Engineer: The target is a virion structural protein from Enterobacterales.

Target sequence: MSSAPFDINLVVERLRAIDPQPFSQVGTIVEYGKVTDLSGFAMPGAYVLMGPERGTPGNGSRAQVAEAVIGVAISVRNYGQGAEGLTHQVNPLISTVREHLIGWVPNKFCTTGIQWVKGDVLDYDAGTLVWMDVFMVNHVIGGMRCKK

Starting binder sequence: GEEELEELLEELANADPEEEEKFKQIFSKVMIKILAMPGKPAKYFKKLKKILKKKGVDPIELFFYFVLNN

A model of the two together, with the target as the first chain:
């Protein structure tokens, strides 16, 4: 049992395993500012973001459930196809991510499958549209065990 | 309208990011107005990005707050 925050690399690897692969690039964006400037990245892209964690009140045992928030930013190139054309381009990508994540249990420490929370447009300019979906997963973390 | 968005952007530009909840709330109002604008929102996303860069604020945390609370 790891008491670290939820490992978002599990999500990255899940998305990288999609076959056929719809994304030209799948990765993480750990530095602020990169989400707002994706002009140098291959598109369509999917980028997993670490969100906050929150503890769920426990029963006093050394095991506690942590609620982890995960973002998936999906970027598509704006070729001037208009709002309807951008929707046709991005909606299948959003659907694919949701289908591969919703209900998926990333490892044995997760008490539930991943759940979708909300999505919205994060950025829109003349070259790029970015959609961010937010997911949640519950996983178990623990206190220091007795020596063995 | 557009005038209200410009006022919100100015309010964000003058806000103290150390007052985290208040700053996040102003940011969320800006996002709501940008997304509600008819026409081309790109110029307002550009202005917003400039403000956040000048303030040295992590846009990821702000985006999570906006999405989760709106």
């Amino acid at each position: 049992m790891s008491s670290a925050p939820f490992d978002i690399n599990l999500v990255v690897e899940r998305l990288r395993a999609i076959d056929p692969q719809p994304f030209s690039q799948v990765g993480t964006i750990v530095e602020y500012g990169k989400v707002t400037d994706l002009s140098g990245f291959a598109m369509p892209g999917a980028y997993v973001l670490m969100g906050p964690e929150r503890g769920t009140p426990g029963n006093g045992s050394r095991a506690q459930v942590a609620e982890a928030v995960i973002g998936v930013a999906i970027s598509v190139r704006n070729y001037g196809q208009g709002a309807e054309g951008l929707t046709h381009q991005v909606n299948p990508l959003i659907s694919t991510v949701r289908e591969h994540l919703i209900g998926w249990v990333p490892n044995k420490f997760c008490t539930t499958g991943i759940q979708w929370v909300k999505g919205d447009v994060l950025d829109y300019d003349a070259g790029t549209l970015v959609w961010m979906d937010v997911f949640m997963v519950n996983h178990v973390i623990g206190g220091m065990r007795c020596k063995k | 309208g557009e005038e209200e968005l410009e006022e919100l952007l100015e309010e964000l530009a003058n806000a103290d990011p150390e007052e985290e909840e208040k700053f996040k709330q102003i940011f969320s109002k800006v996002m709501i107005k940008i997304l509600a604008m008819p026409g081309k929102p790109a110029k307002y996303f550009k202005k917003l990005k400039k403000i956040l860069k000048k303030k040295g604020v992590d846009p990821i945390e702000l985006f999570f707050y906006f999405v989760l609370n709106n």

Analyst: The structures are computed rather than measured, so every effect on binding is a prediction.

Engineer: What happens with tryptophan in place of the binder's Met31 and glutamate in place of its Val67?

Analyst: The variant is a poorer predicted binder, and the starting design remains the running best. Met31 only grazes target Val121 and Leu122, while Val67 rests against target Lys118 and Val134 and makes a backbone hydrogen bond to that lysine. The variant has no reliable placement on the target. Added bulk at 31 or a charge beside a nonpolar surface could be responsible.

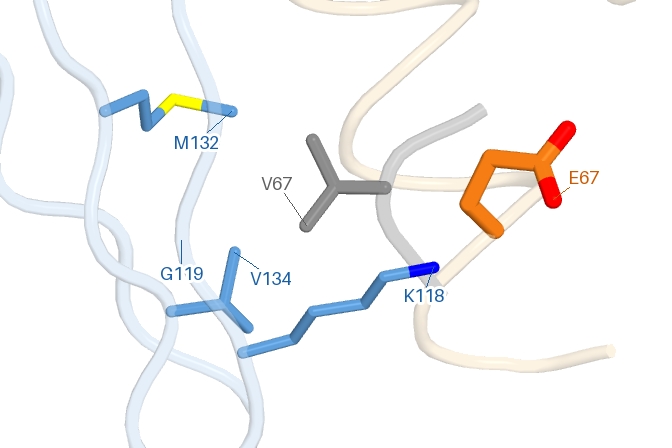
Glutamate in place of binder Val67, laid onto the earlier pose near target Lys118 and Val134, with the old side chain gray, the new one orange and target residues blue. The close-ups each come from a single predicted structure, whose polar contacts are dashed; the discussion ignores those that don't recur across predictions.

Engineer: How about methionine in place of Pro41, in the binder's third helix?

Analyst: That is predicted to be advantageous, and it becomes the running best. Both residues lie against target Tyr124, while the neighboring binder Ala42 shifts its contact from target Asp125 to Tyr124. A flexible nonpolar side chain may fit the aromatic ring better, or removing proline may let the helix settle differently.

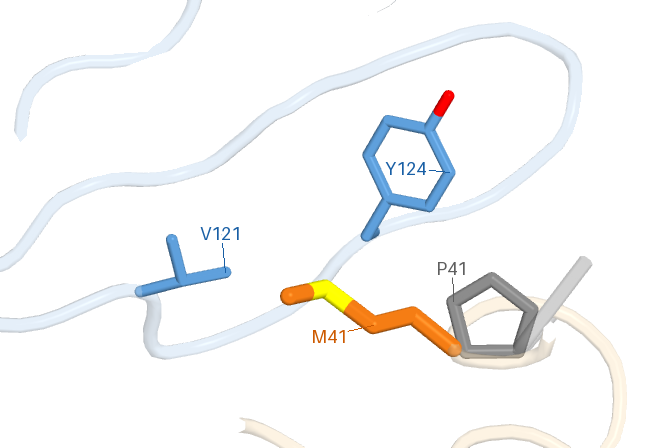
Methionine in place of binder Pro41, with target Val121 and Tyr124.

Engineer: And tyrosine in place of binder Leu35, together with threonine in place of Phe64?

Analyst: The pair is far inferior by the score. Leu35 touches target Asp120 and Val121, and Phe64 spreads over a largely nonpolar strand surface that includes target Gly51, Val69, Gly71 and Met132. No dependable pose emerges for the variant. Losing that ring is a plausible cause, though this step cannot separate the substitutions.

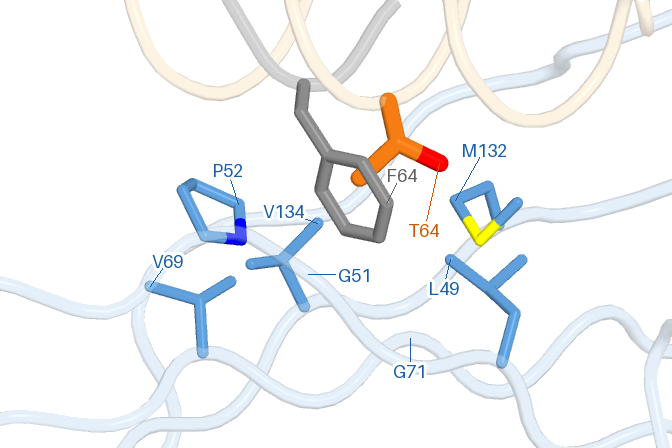
Threonine in place of binder Phe64, near target Gly51, Val69, Gly71 and Met132.

Engineer: What comes of arginine in place of the binder's Lys49 and tyrosine in place of its Phe66?

Analyst: This is a better predicted binder, so both join Met41 in the running best. Arg49 keeps the salt bridge to target Asp123 and gives up a contact with target Thr36. Where Phe66 only brushes target Asp120, Tyr66 lies against it and forms a hydrogen bond. Binder Ile60 also gains contact with target Tyr32. A hydroxyl suits an aspartate partner, but neither substitution can take the credit alone.

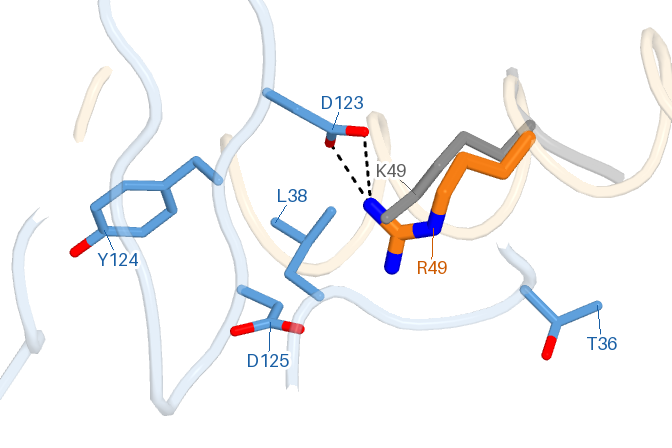
Arginine in place of binder Lys49, with target Thr36, Asp123 and Asp125.

Engineer: What does isoleucine in place of Val67 do in the binder's fourth helix?

Analyst: It is predicted to be tolerated, with essentially no change, and Val67 stays. Isoleucine keeps the contacts with target Lys118 and Val134 and also reaches target Gly119. There seems to be room for a slightly larger branched side chain, but no reward for it.

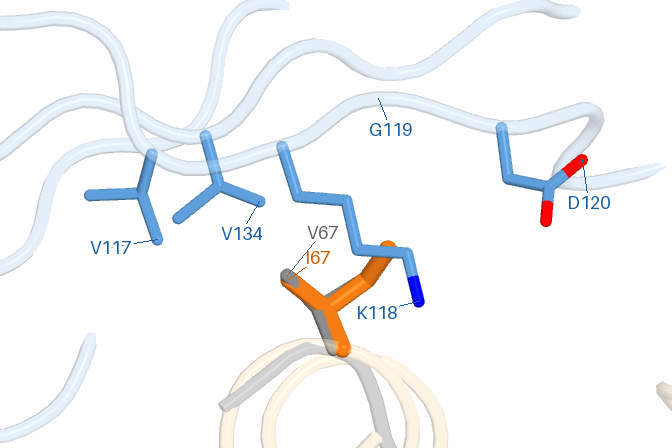
Isoleucine in place of binder Val67, beside target Lys118, Gly119 and Val134.

Engineer: And isoleucine in place of Phe64, in the same helix?

Analyst: By the score, it is inferior to the running best. The phenyl ring covers target Leu49 through Pro52, Val69 through Gly71, Met132 and Val134, whereas isoleucine reaches only Pro52 and Met132. Binder Phe63 gains target Val121, but binder Leu35 and Leu68 lose target Asp120 and Val69, respectively. Being nonpolar appears insufficient here, perhaps because the target's glycines leave a shallow space that a flat ring fills well.

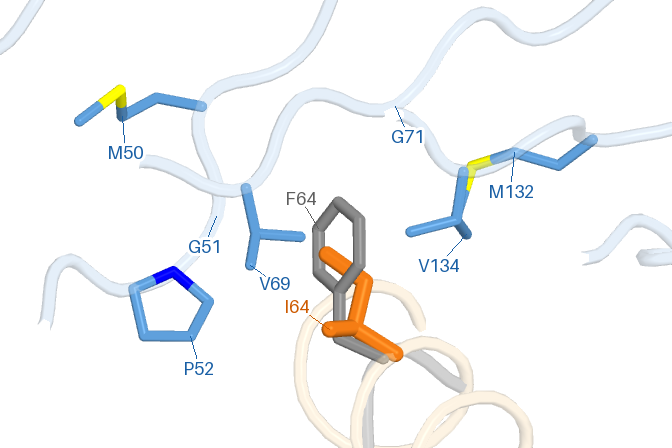
Isoleucine in place of binder Phe64, with target Gly51, Pro52, Gly71 and Met132.

Engineer: What about lysine in place of binder Phe64?

Analyst: That is predicted to be severely damaging. The ring's broad contact with the target strands is removed, and the variant cannot be placed with confidence. The likely difficulty is that lysine brings a charge to a nonpolar patch, where shedding its surrounding water would be costly.

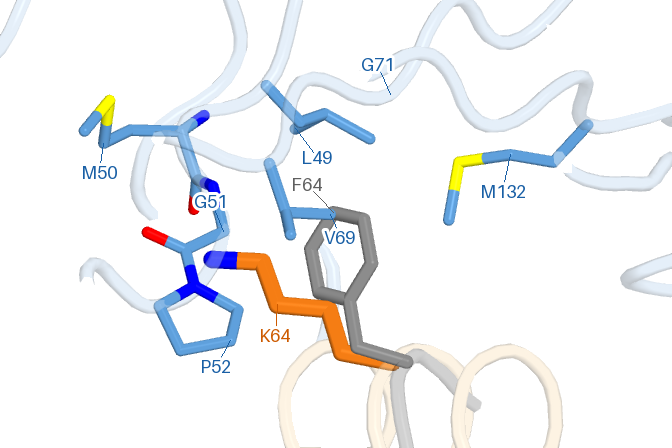
Lysine in place of binder Phe64, laid onto the earlier pose near target Leu49, Val69 and Met132.

Engineer: How does proline in place of the binder's Arg49 fare?

Analyst: It makes a much poorer predicted binder. Arginine lies against target Asp123 and pairs with its charge, while proline holds no lasting contact with the target. Proline also lacks the backbone hydrogen that helical bonding uses, so it may disturb the third helix as well.

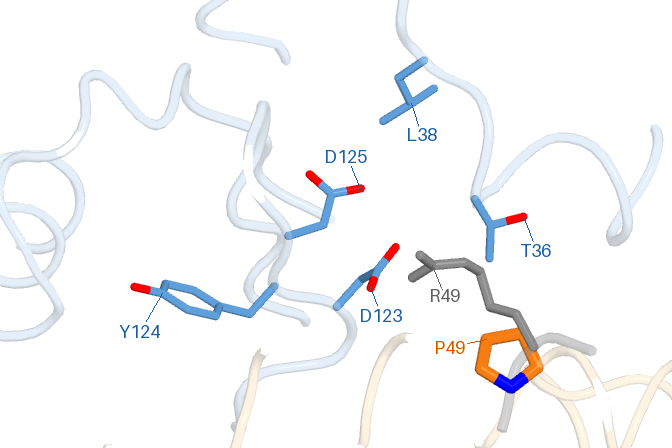
Proline in place of binder Arg49, near target Asp123, Tyr124 and Asp125.

Engineer: Suppose the binder has glutamine in place of Phe64.

Analyst: Then it is far inferior by the score, and Phe64 stays. There is no trustworthy pose from which to read new contacts. Glutamine is uncharged, but its amide favors hydrogen-bond partners, which suggests a poor match for the surface that the ring covers around target Val69, Met132 and Val134.

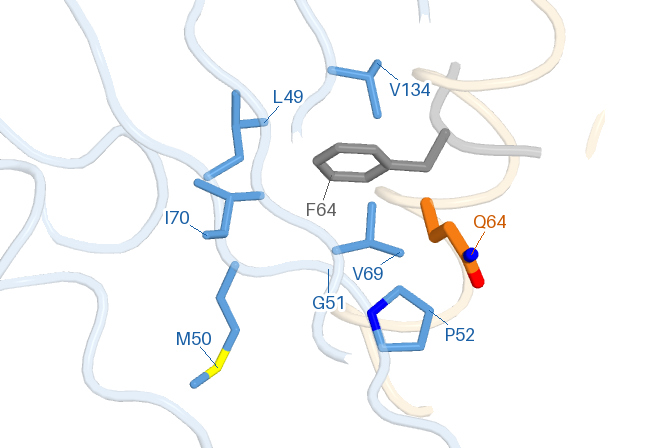
Glutamine in place of binder Phe64, with target Gly51, Pro52, Val69 and Val134.

Engineer: What is the effect of aspartate in place of Glu19, in a binder loop?

Analyst: The substitution is predicted to be neutral, and it is not carried forward. Neither residue has a steady contact with the target, so shortening the side chain while keeping its charge presumably leaves the interface alone.

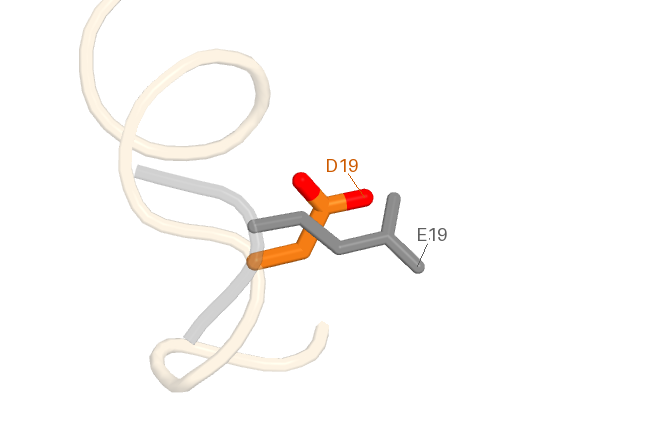
Aspartate in place of binder Glu19, with no target residue close enough to be drawn.

Engineer: How about glutamine in place of binder Met31, along with threonine in place of Phe63?

Analyst: Together they are predicted to be highly damaging. Met31 only skims target Val121, but Phe63 sits against target Asp120, Leu122 and Met132. The variant has no convincing bound arrangement. Both substitutions trade nonpolar side chains for polar ones, which could harm the interface or the binder's fold, and their shares of the loss are unknown.

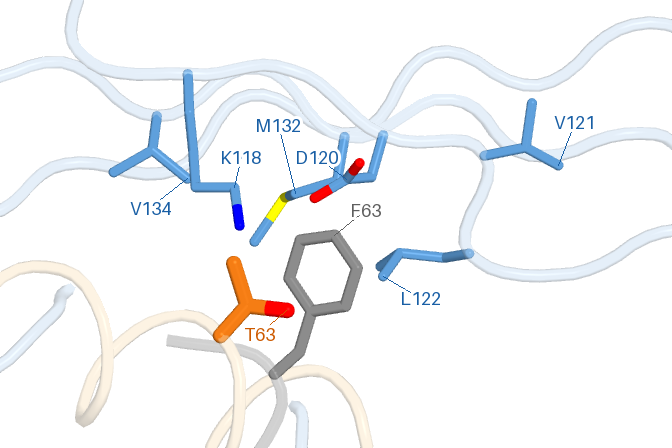
Threonine in place of binder Phe63, near target Asp120, Leu122 and Met132.

Engineer: And tyrosine in place of Pro59, in the binder's fourth helix?

Analyst: It is about level by the score, so the running best keeps proline. Tyrosine preserves the contact with target Tyr32, reaches target Leu122 and hydrogen bonds to that leucine's backbone. Binder Phe63 also picks up target Val121. These extra contacts bring no clear benefit, and they do not show why.

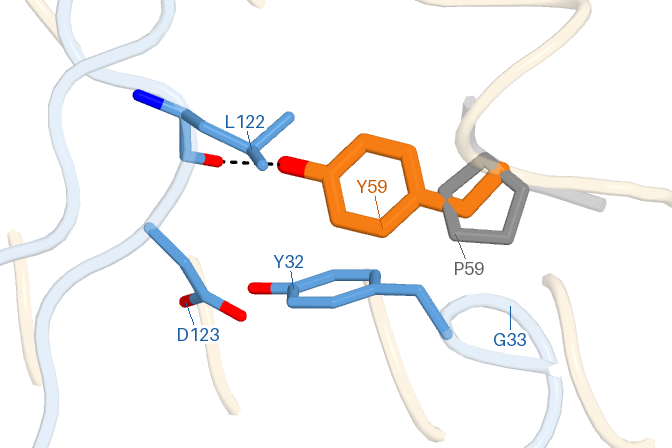
Tyrosine in place of binder Pro59, with target Tyr32 and Leu122.

Engineer: What about tyrosine in place of Phe27, in the binder's second helix?

Analyst: This variant is superior by the score and becomes the running best. Neither ring makes a persistent contact with the target, so the contacts do not explain the gain. An effect of the hydroxyl within the binder is possible, but that is conjecture.

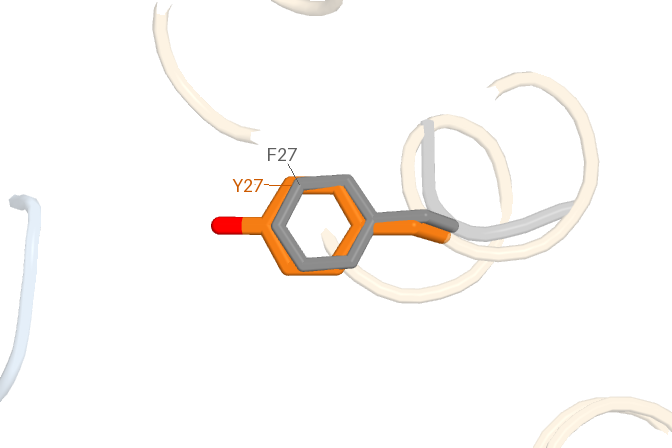
Tyrosine in place of binder Phe27, with no target residue near enough to appear.

Engineer: What follows from alanine in place of Phe45, in the binder's third helix?

Analyst: The result is a far poorer predicted binder. Phe45 lies along the target strand from Val121 to Tyr124, whereas alanine only just reaches Asp123 and Tyr124. A methyl group probably leaves most of that stretch uncovered.

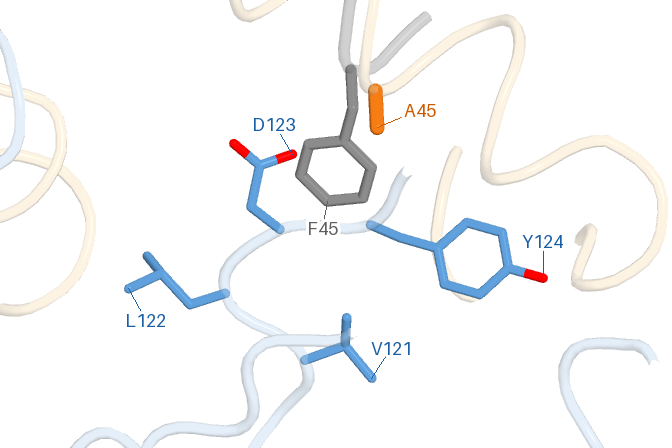
Alanine in place of binder Phe45, beside target Val121 through Tyr124.

Engineer: And methionine in place of that same Phe45?

Analyst: It is predicted to be damaging, though less so than alanine. Methionine reaches the same target residues as the ring, Val121 through Tyr124, but touches them only lightly. This suggests that length recovers part of the fit, while close packing takes a broad face.

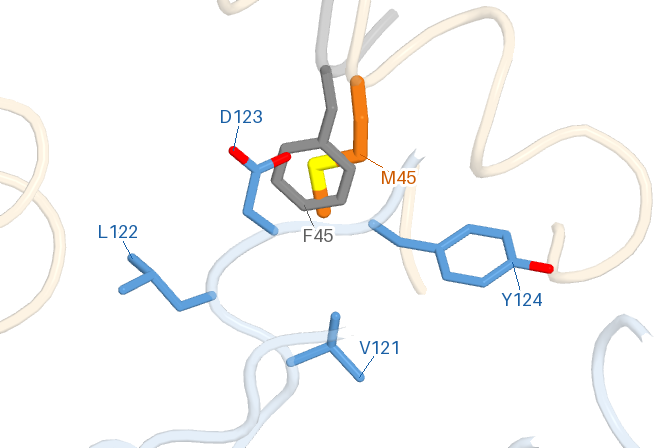
Methionine in place of binder Phe45, along target Val121 through Tyr124.

Engineer: How does the step with methionine in place of binder Arg49 turn out?

Analyst: It is inferior by the score, and arginine stays. Methionine still rests against target Asp123 but cannot form the salt bridge. Since the contact survives, the positive charge appears to matter. The loss is smaller than with proline, consistent with methionine keeping some packing and suiting a helix.

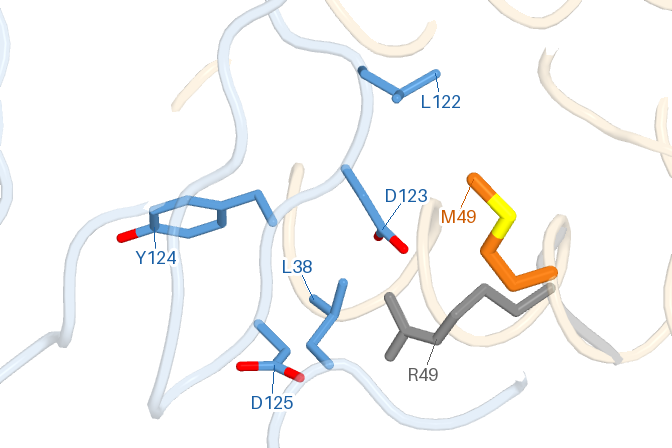
Methionine in place of binder Arg49, near target Leu38, Asp123 and Asp125.

Engineer: What happens with leucine in place of Ile60, in the binder's fourth helix?

Analyst: That gives a poorer predicted binder. Isoleucine touches target Tyr32, Leu49 and Leu122. Leucine keeps the first two but misses Leu122, and binder Phe64 loses its contact with target Ile70. The two side chains are the same size, so the position of the branch seems to matter.

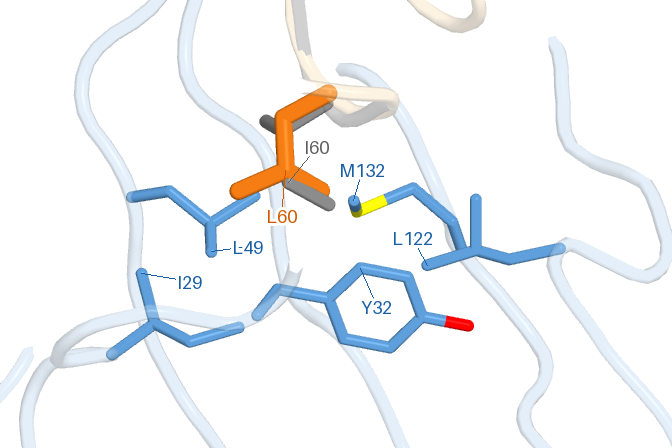
Leucine in place of binder Ile60, with target Tyr32, Leu49 and Leu122.

Engineer: And lysine in place of the binder's Arg49, with aspartate in place of its terminal Asn70?

Analyst: The combination is predicted to be damaging, and neither is kept. Lysine retains the salt bridge to target Asp123 and adds one to target Asp125. Asp70 touches target Lys118 and forms a salt bridge with it, but Asn70's backbone hydrogen bond to that residue is gone. Binder Phe64 also loses target Ile70. Salt bridges exposed to water may be worth too little to offset those losses, although neither substitution is isolated here.

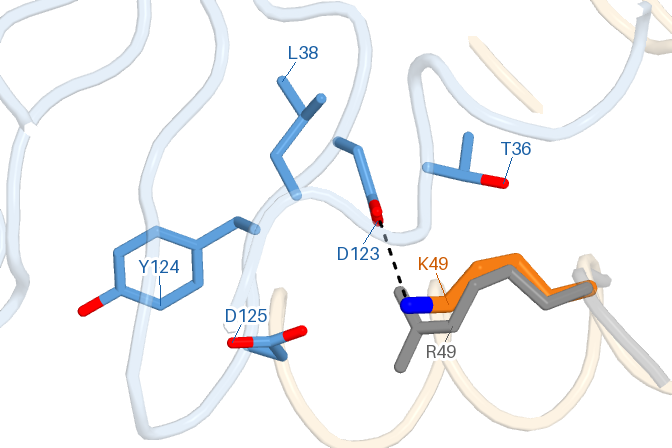
Lysine in place of binder Arg49, beside target Asp123 and Asp125.

Engineer: Which design is best overall?

Analyst: The one carrying Tyr27, Met41, Arg49 and Tyr66. It is a far better predicted binder than the start, and its interface is modeled with confidence.

Its sequence: GEEELEELLEELANADPEEEEKFKQIYSKVMIKILAMPGKMAKYFKKLRKILKKKGVDPIELFFYYVLNN

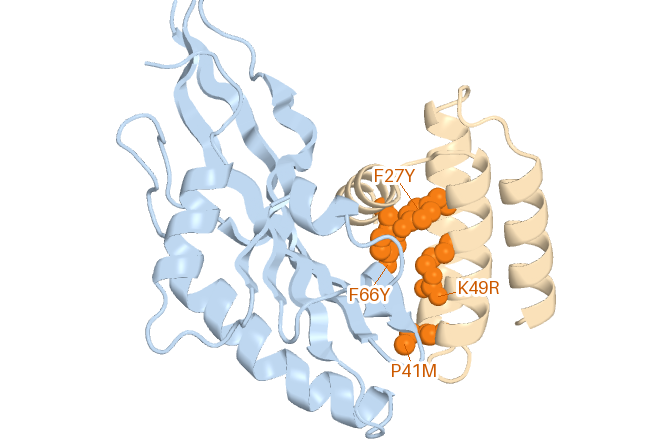
The whole final complex, with the target pale blue, the binder pale orange and the side chains that differ from the start as orange spheres.

Engineer: What does this target want from a binder?

Analyst: The predictions favor aromatic rings against its strands: binder Phe64 on the patch around target Gly51, Gly71 and Met132, and binder Phe45 along target Val121 to Tyr124. They also favor isoleucine at binder position 60, reaching target Leu122, and a positive charge at 49, facing target Asp123. Methionine is preferred to proline at 41, beside target Tyr124, and binder Tyr27 helps for no evident reason.

Binder Arg49 and Tyr66, which hydrogen bonds to target Asp120, improve the prediction as a pair. Position 67 accepts valine or isoleucine, while support for keeping binder Met31, Leu35, Phe63 and Asn70 comes only from combined substitutions. The predictions argue against polar or charged residues at 64, nonaromatic replacements at 45 or 64, leucine at 60, and proline or methionine at 49. Added contacts alone do not ensure a better predicted binder.